Substitutions in a nanobody against a Saccharomonospora DUF6292 protein

The binder covered a surface of beta strands and flanking loops on a DUF6292 domain-containing protein from Saccharomonospora. Aliphatic and aromatic side chains lined the strands, while the loops carried prolines and scattered acidic residues.

Target sequence: MEWELGSADPVVRGLRNYVRNVVETLGLNGDSSFVQSEPLTLYLAVDGHLPDYPNRDVALLWDEQHGWAGALETGCGEDLIVVSYLGDDPLPKPEIVAAYTVALLRGESPGQPVPPEFPVAEVRRGLRWMARTPDLAGSVGGRRGGAGEPVVGVPAKAS

Starting nanobody (VHH) sequence: QVQLVETGGGLVQPGGSLRLSCTASGFSINDAYMNWVRQAPGKGLEWLSGIAALTNSTYYADSVKGRFTISRDNAKNTLYLQMNSLQPDDTAVYFCAKYLSILRPSSFSFEREWYWGQGTQVTVSS

This is the structural model for those sequences.
Amino acid sequence: MEWELGSADPVVRGLRNYVRNVVETLGLNGDSSFVQSEPLTLYLAVDGHLPDYPNRDVALLWDEQHGWAGALETGCGEDLIVVSYLGDDPLPKPEIVAAYTVALLRGESPGQPVPPEFPVAEVRRGLRWMARTPDLAGSVGGRRGGAGEPVVGVPAKAS
Amino acid sequence: QVQLVETGGGLVQPGGSLRLSCTASGFSINDAYMNWVRQAPGKGLEWLSGIAALTNSTYYADSVKGRFTISRDNAKNTLYLQMNSLQPDDTAVYFCAKYLSILRPSSFSFEREWYWGQGTQVTVSS
Repeated sequence: MEWELGSADPVVRGLRNYVRNVVETLGLNGDSSFVQSEPLTLYLAVDGHLPDYPNRDVALLWDEQHGWAGALETGCGEDLIVVSYLGDDPLPKPEIVAAYTVALLRGESPGQPVPPEFPVAEVRRGLRWMARTPDLAGSVGGRRGGAGEPVVGVPAKAS
Repeated sequence: QVQLVETGGGLVQPGGSLRLSCTASGFSINDAYMNWVRQAPGKGLEWLSGIAALTNSTYYADSVKGRFTISRDNAKNTLYLQMNSLQPDDTAVYFCAKYLSILRPSSFSFEREWYWGQGTQVTVSS
């Protein structure tokens, strides 16, 4: 088994392998994605638009604490606003990410509006597995809330 | 600076109705996940309802589903909670809460913040 030439960190290699599978399943090209190692995050430009926002770019976002999210370019073109989080699993099979994306672009309100909270150590363990066995996508033991309800409860009132 | 101001609380008899308002400043209410949360005296926070950023997708706790309706008016930058069939155990301070999740592409960093209003008292008693 050859050592990875682009990164010595197996967590980052795992994420790149996983993203490659997601990009392929979505029918996107390799220039659609960007992976950042610190903090560990992913941006993925997708083709299509939400029905009510036909002139705004859509992206999928991922981070190790909250998993996948769908996001929309702001009217100013600078920031991306998260529309929803996929939820349930930080590293679901690419087909589940694709189904979430299709539903989002159809205006079907998939996922949940509040970020789930995933145990980062378990997410990273899953990514290290994907550096060695890229065809194994699965649940990392994510935490789940009800639709719309904050997963860890509503934060204490802050000033 | 972000500011949320709740109004519309008061005293109402059981079975009655109230409409709470939350006027926002410092951001567009359409760009955030907006929520209603309540706290009865001596109790913890209870999430009631939310409306998603950029869409009209609405969510309700089981305890209020069918009785409460969340909505927003983007032109007035105001969030609403219509509360019907109120009962004494609905007595609480009601808070408007904003959750904002933004990616800033230039720095590739996420901004995730909760902001709260000061609350408005709702009292349901005969």

All structures and binding outcomes here were computed, not measured. Numbering runs sequentially along each chain and follows no antibody scheme. Each step was compared with the working design, meaning the best variant up to that point.

Step 1 made R112->K in CDR3, where the arginine formed a salt bridge with target D63 and lay against H66. In summary, the prediction was a neutral change, and it was not kept. The lysine still touched target H66 but lost the salt bridge, suggesting that a long, positive side chain could serve without that particular pairing.

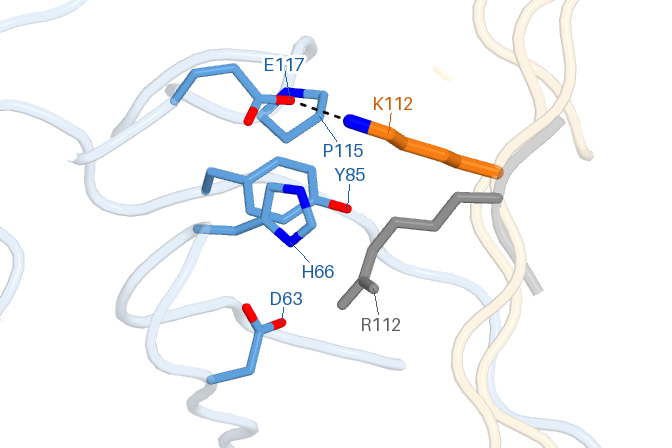
R112->K, with the old side chain in gray, the new one in orange, and target residues including D63 and H66 in blue. The close-ups each come from a single predicted structure, whose polar contacts are dashed; the text goes by what most predictions agree on, which may be fewer bonds.

Step 2 combined Y59->V in CDR2 with R104->Y in CDR3. The tyrosine had rested on target P113, A147 and G148, and the arginine had formed a salt bridge with target D79. With both substitutions in the binder, predicted affinity held, and the working design stayed as it was. Binder V59 retained only target P113, and Y104 touched target D79 without the charge pairing. Binder W47 and L103 gained contacts with target V114 and Y43, respectively, while binder S57 lost its hydrogen bond to target S109. Gains and losses may have cancelled.

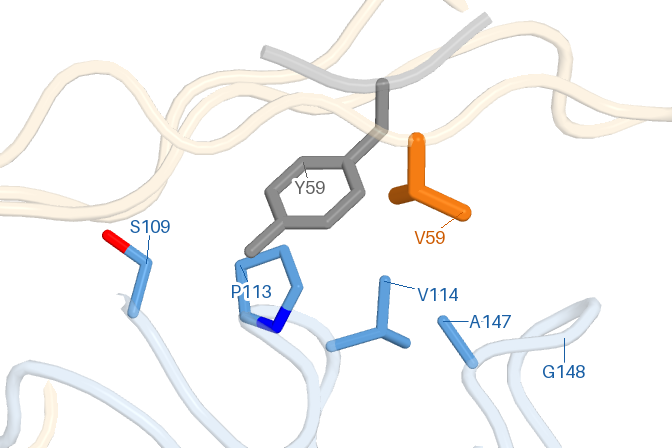
Y59->V beside target S109, P113, V114, A147 and G148.

Step 3 paired L54->F in CDR2 with F110->H in CDR3. The leucine sat among target Y53, L72, I81 and V83, with its backbone hydrogen-bonded to Y53, and the phenylalanine touched target T41 and L61. Predicted binding strength seemed lower than for the working design, so the pair was dropped. No reliable pose emerged. Crowding at position 54 or a polar ring beside target L61 could have been responsible.

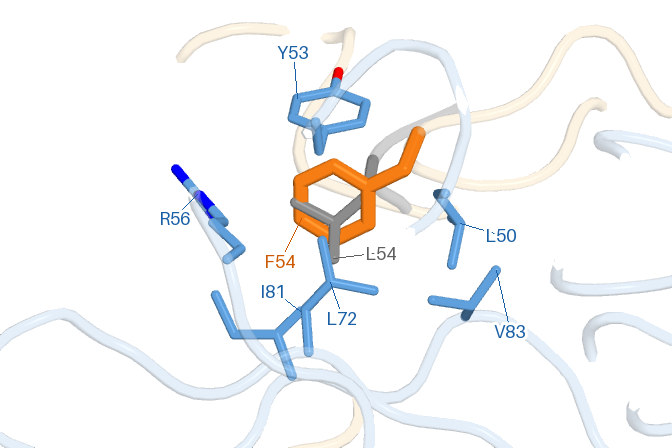
L54->F among target Y53, L72, I81 and V83.

Step 4 made A52->N in CDR2 and F110->I. The alanine only grazed target V83 and P113, while the phenylalanine lay on target T41 and L61. The pair seemed strongly unfavorable to modelled binding and was set aside. The complex could not be placed with confidence. A larger polar group near hydrophobic residues and the loss of a ring were both plausible causes.

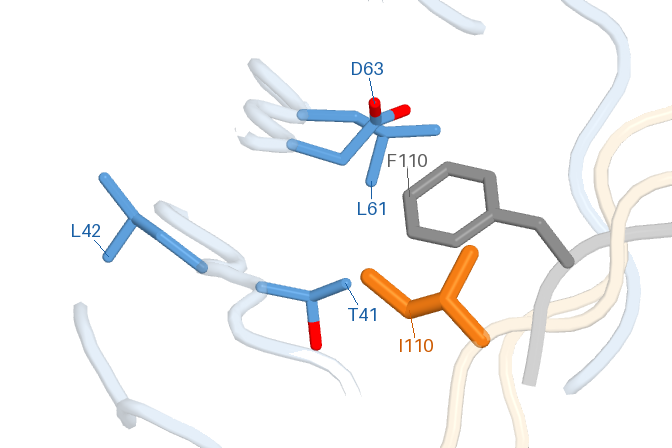
F110->I near target T41, L42, L61 and D63.

Step 5 made Y59->E, replacing the ring that rested on target P113, A147 and G148. Modeling suggested that the binder lost affinity, and the tyrosine stayed. The new contacts were uncertain. Since valine had been tolerated in step 2, albeit with a second substitution, a negative charge on this nonpolar patch was a likelier problem than the missing ring.

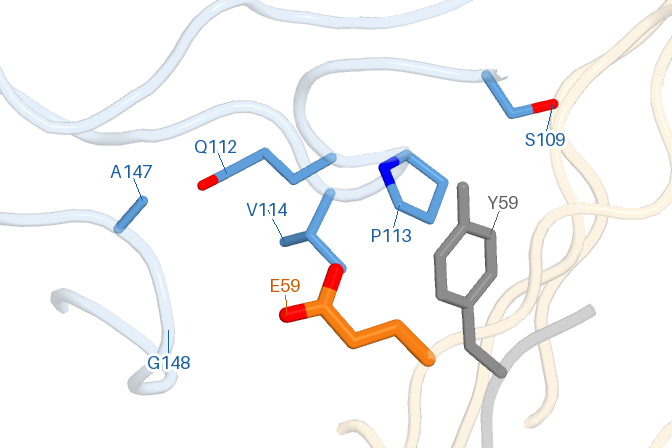
Y59->E beside target Q112, P113, A147 and G148.

Step 6 introduced S57->K in CDR2 and S101->K in CDR3. Binder S57 hydrogen-bonded to target S109. Binder S101 lay against target V82, paired with its backbone and hydrogen-bonded to target Y85. The prediction amounted to a large setback, and neither lysine was kept. There was no trustworthy pose to inspect, but a long side chain at 101 may have disrupted the close backbone pairing. The effect of position 57 could not be separated.

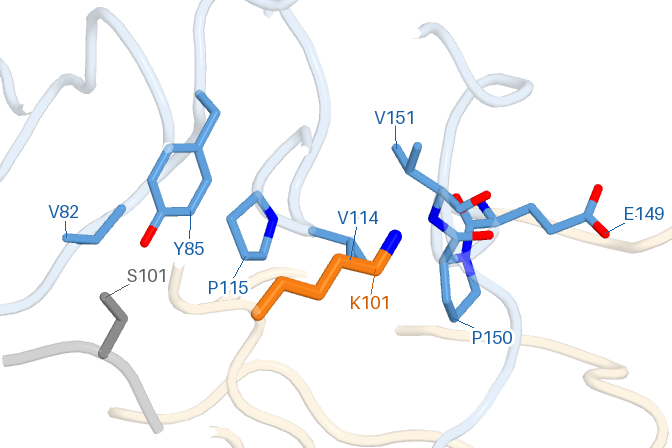
S101->K laid onto the earlier design's pose, near target V82, Y85, V114 and P115.

Step 7 made F108->I and W114->F, both in CDR3. Binder F108 nestled among target F34, Q36, T41, L42 and Y43, with a backbone hydrogen bond to Q36, and the tryptophan touched target P150 and P155. When these went into the binder, predicted affinity fell sharply, and they were discarded. The binding geometry was unresolved. Both substitutions removed aromatic surface, so either site might have been left underfilled.

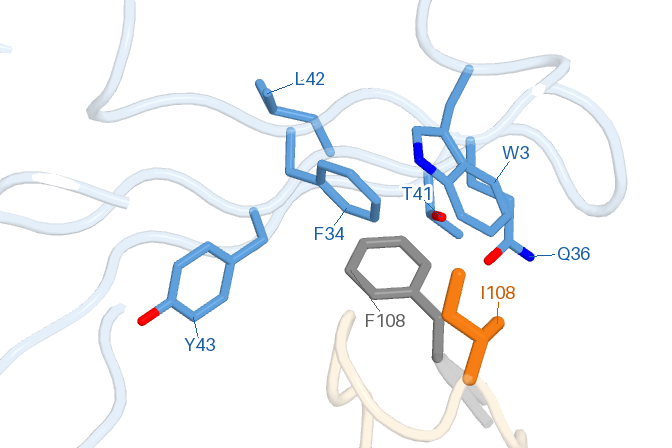
F108->I among target F34, Q36, T41, L42 and Y43.

Step 8 combined R112->A with W114->I. The arginine had engaged target D63 and H66, and the tryptophan target P150 and P155. Computed binding appeared weaker than for the working design, which was retained. The model settled on no dependable arrangement. Alanine may have lacked the necessary reach and charge, or isoleucine the flat face that suits proline rings.

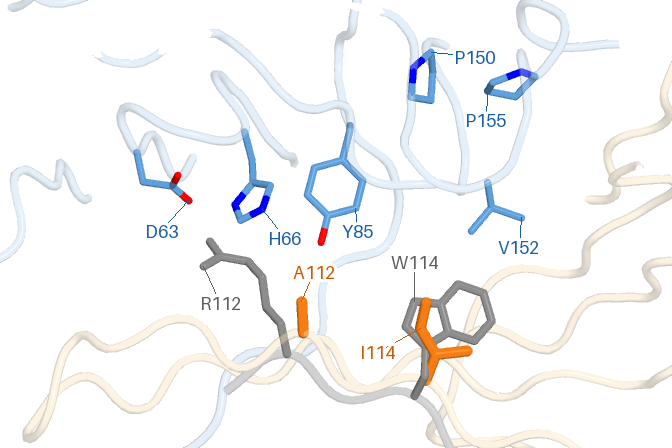
R112->A and W114->I with target D63, H66, P150 and P155.

Step 9 made S107->Y in CDR3, where the serine only brushed target Q36. In the model this seemed unfavorable to binding, and it was not carried forward. The pose was uncertain, and the serine's sparse contacts did not explain the loss.

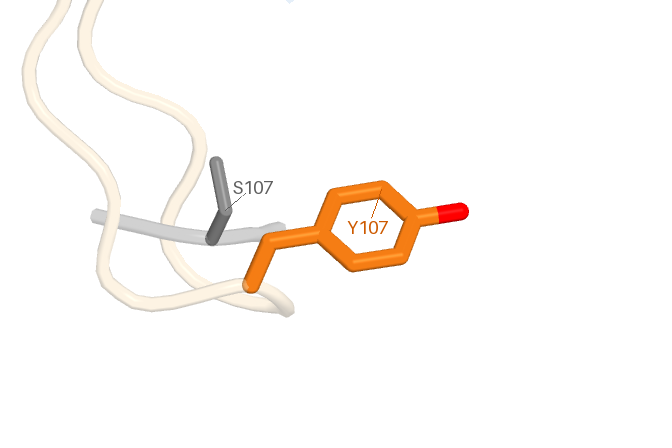
S107->Y, with no target residue close enough to be drawn.

Step 10 made R112->V at the contact with target D63 and H66. Modeling indicated a loss of affinity, so the arginine remained. Although the valine could not be reliably located, the result fitted the lysine and alanine variants: this position appeared to favor length, positive charge or both.

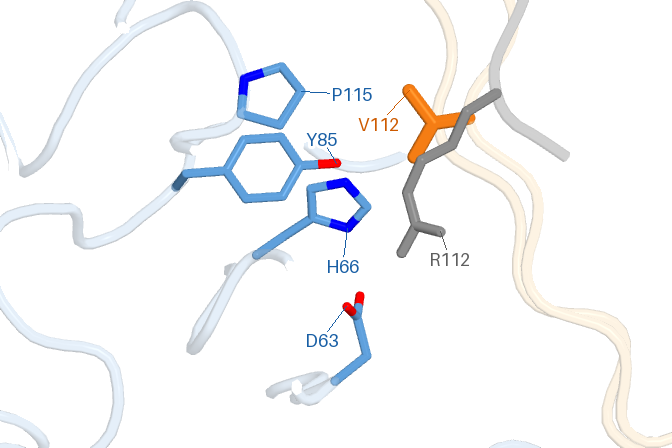
R112->V near target D63, H66, Y85 and P115.

Step 11 paired Y33->F in CDR1 with A53->G in CDR2. The tyrosine touched target P113, V114 and G148 and hydrogen-bonded to the G148 backbone. The alanine made only glancing contact with target I81, V82 and V83. Overall, the pair was a predicted setback and was dropped. No convincing complex was obtained. Loss of the hydroxyl or added loop flexibility from glycine might have accounted for it.

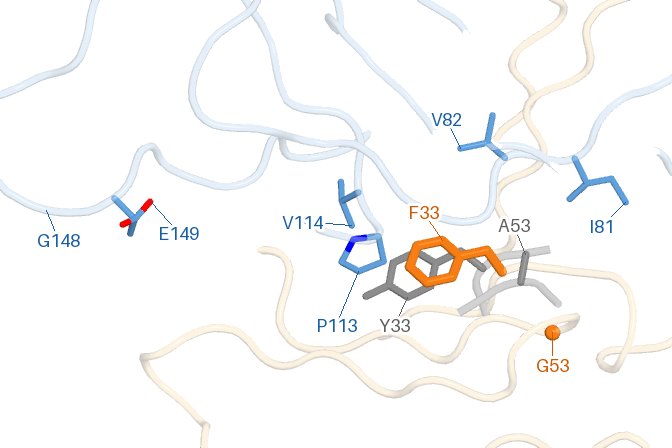
Y33->F and A53->G with target I81, V82, P113, V114 and G148.

Step 12 made L103->F and R104->H in CDR3. The leucine touched target L61 and L80 and paired with the L80 backbone, while the arginine formed its salt bridge with target D79. With the pair in place, predicted affinity rose greatly, and this variant became the working design. Binder F103 kept the leucine's contacts and also reached target Y43, and binder H104 lay against target D79 and hydrogen-bonded to it. Binder P105 gained target L80, whereas binder L54 and F110 lost target V83 and T41, respectively. The phenyl ring may have filled the hydrophobic site more completely, though neither substitution was tested alone.

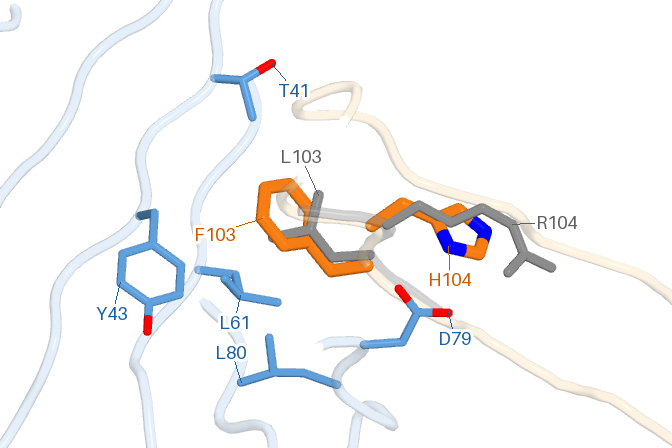
L103->F and R104->H with target Y43, L61, D79 and L80.

Step 13 combined F103->S with W114->Y. The phenylalanine lay against target Y43, L61 and L80, and the tryptophan now touched target P155. Predicted binding strength seemed far lower than for the working design, and both were rejected. The new contacts could not be assigned. Serine probably left the hydrophobic site vacant, although the smaller ring at 114 may also have contributed.

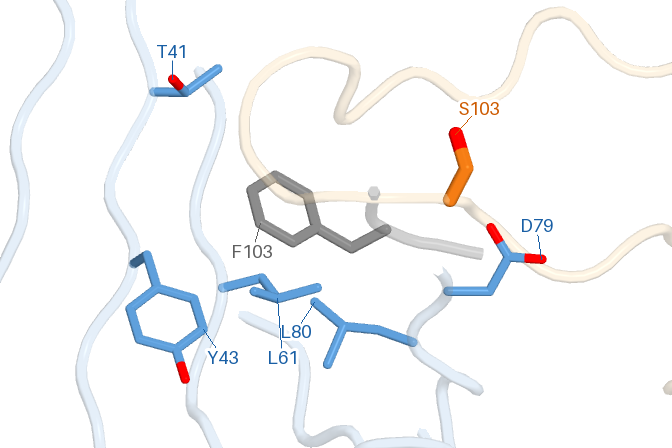
F103->S near target T41, Y43, L61 and L80.

Step 14 made S101->Y, where the serine paired with the backbone of target V82 and hydrogen-bonded to target Y85. The substitution seemed highly unfavorable to computed binding and was not kept. No pose was well supported. As suspected with lysine, there was probably too little room for a bulky side chain where the backbones met.

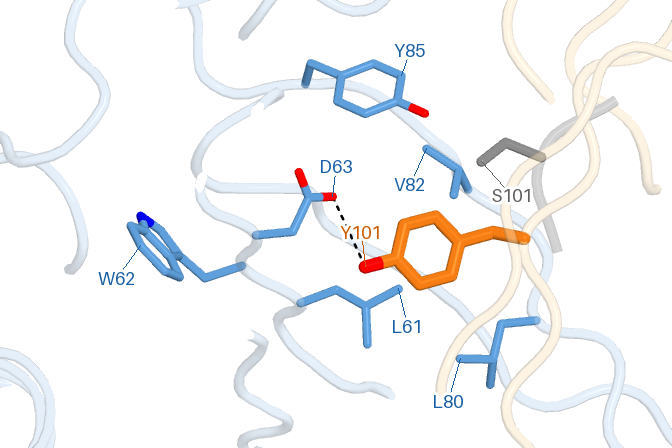
S101->Y near target L61, L80, V82 and Y85.

Step 15 made T55->V in CDR2 and S101->A. The threonine scarcely reached target V83 and S109, and the serine engaged target V82 and Y85. Modeling suggested that the binder gained affinity, and both substitutions entered the working design. Binder V55 now rested on target V83. Binder A101 gave up the hydrogen bond to target Y85 but kept the contact and backbone pairing with V82, and binder W114 gained target V114. Small size apparently mattered more than a hydroxyl at 101, and valine may have suited its nonpolar neighbor, but the credit could not be divided.

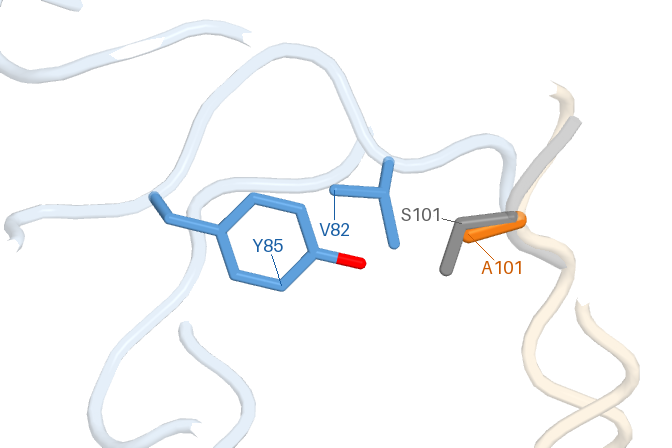
S101->A beside target V82 and Y85.

Step 16 made Y99->R in CDR3, where the tyrosine hydrogen-bonded to target Y85 and lay on P115. The computed result was a large setback, and the tyrosine was retained. Arginine kept the proline contact but lost the hydrogen bond. The pose also shifted, separating binder W47, F95 and W114 from target V152, K157 and V114, respectively. The rigid ring may have helped seat the binder in a way a flexible, charged chain could not.

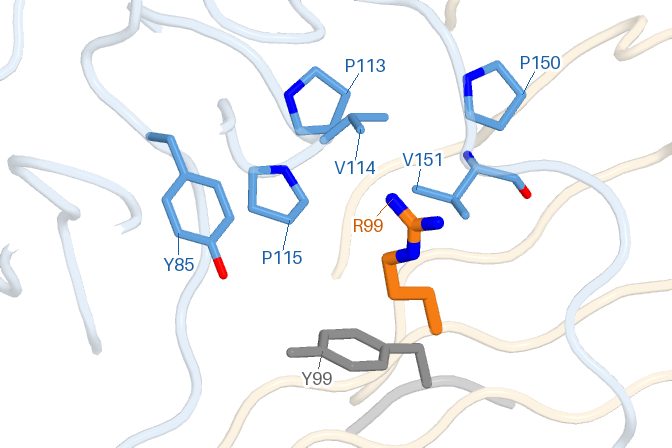
Y99->R near target Y85, P113, V114 and P115.

Step 17 paired A101->R with F103->T. These residues bonded to the backbones of target V82 and L80, respectively, and the phenylalanine also touched target Y43 and L61. Once both were in the binder, predicted affinity fell steeply, and the working design was unchanged. The pose was indeterminate, but the loss was consistent with crowding at 101, an underfilled site at 103, or both.

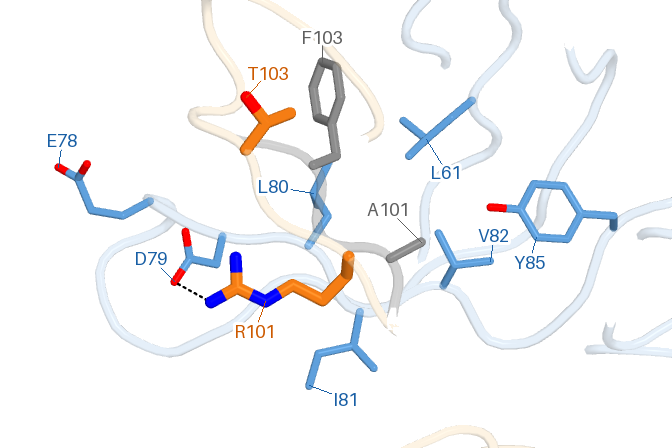
A101->R and F103->T with target L61, L80, V82 and Y85.

Step 18 made Y33->I in CDR1, where the tyrosine by now touched target P113 and V114. Predicted binding strength seemed higher than for the working design, and the substitution was kept. The isoleucine lay against target V83 and P113. Binder W47 gained target P113 and V114, and binder A52 gained target V83, while hydrogen bonds from binder S57 to target S109 and binder R112 to target H66 were lost. A compact, branched side chain may have let its neighbors settle closer, which the phenylalanine of step 11 might not have allowed.

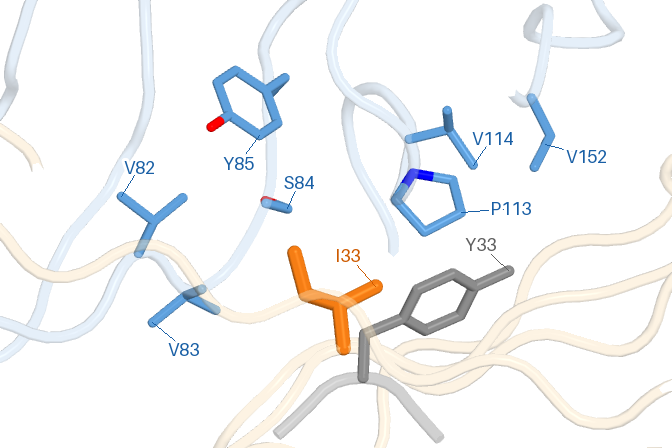
Y33->I near target V83, Y85, P113 and V114.

The best design overall carried Y33->I, T55->V, S101->A, L103->F and R104->H. It was predicted to bind far better than the start, and its interface was modelled with confidence.

Final sequence: QVQLVETGGGLVQPGGSLRLSCTASGFSINDAIMNWVRQAPGKGLEWLSGIAALVNSTYYADSVKGRFTISRDNAKNTLYLQMNSLQPDDTAVYFCAKYLAIFHPSSFSFEREWYWGQGTQVTVSS

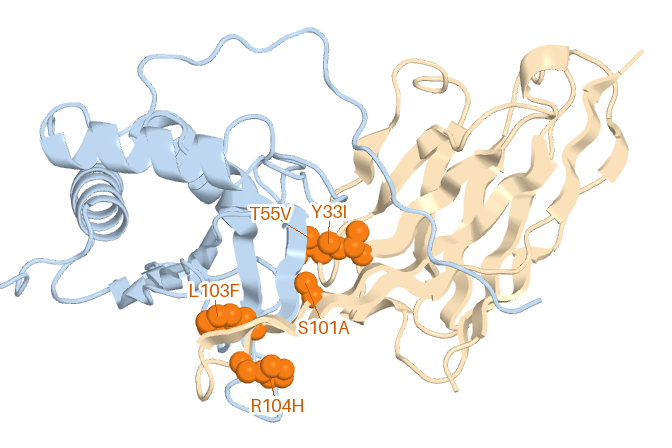
The whole final complex, with the target in pale blue, the binder in pale orange and the side chains that differ from the start as orange spheres.

The predictions favored a binder whose CDR3 paired with the target backbone at L80 and V82, using a small residue at binder position 101 and a large hydrophobic one at 103. The best combination placed binder F103 against target Y43 and L61, and binder H104 against target D79, where a salt bridge appeared dispensable. Around target V83 and P113, compact nonpolar residues did well at binder positions 33, 52 and 55, with binder L54 nearby among target Y53, L72 and I81.

Aromatic residues carried much of the remaining interface: binder Y99 at target Y85 and P115, Y59 along the target loop from S109 to P113, F108 beside target F34 and Y43, F110 on target L61, and W114 with framework W47 and W116 on the target's prolines and valines. Support for binder L54, F108, F110 and W114 came only from their contacts and from paired substitutions. Position 112 favored a long, positive side chain near target D63 and H66. The predictions argued against bulk at 101, small polar residues at 103, glutamate at 59, arginine at 99, tyrosine at 107 and short side chains at 112.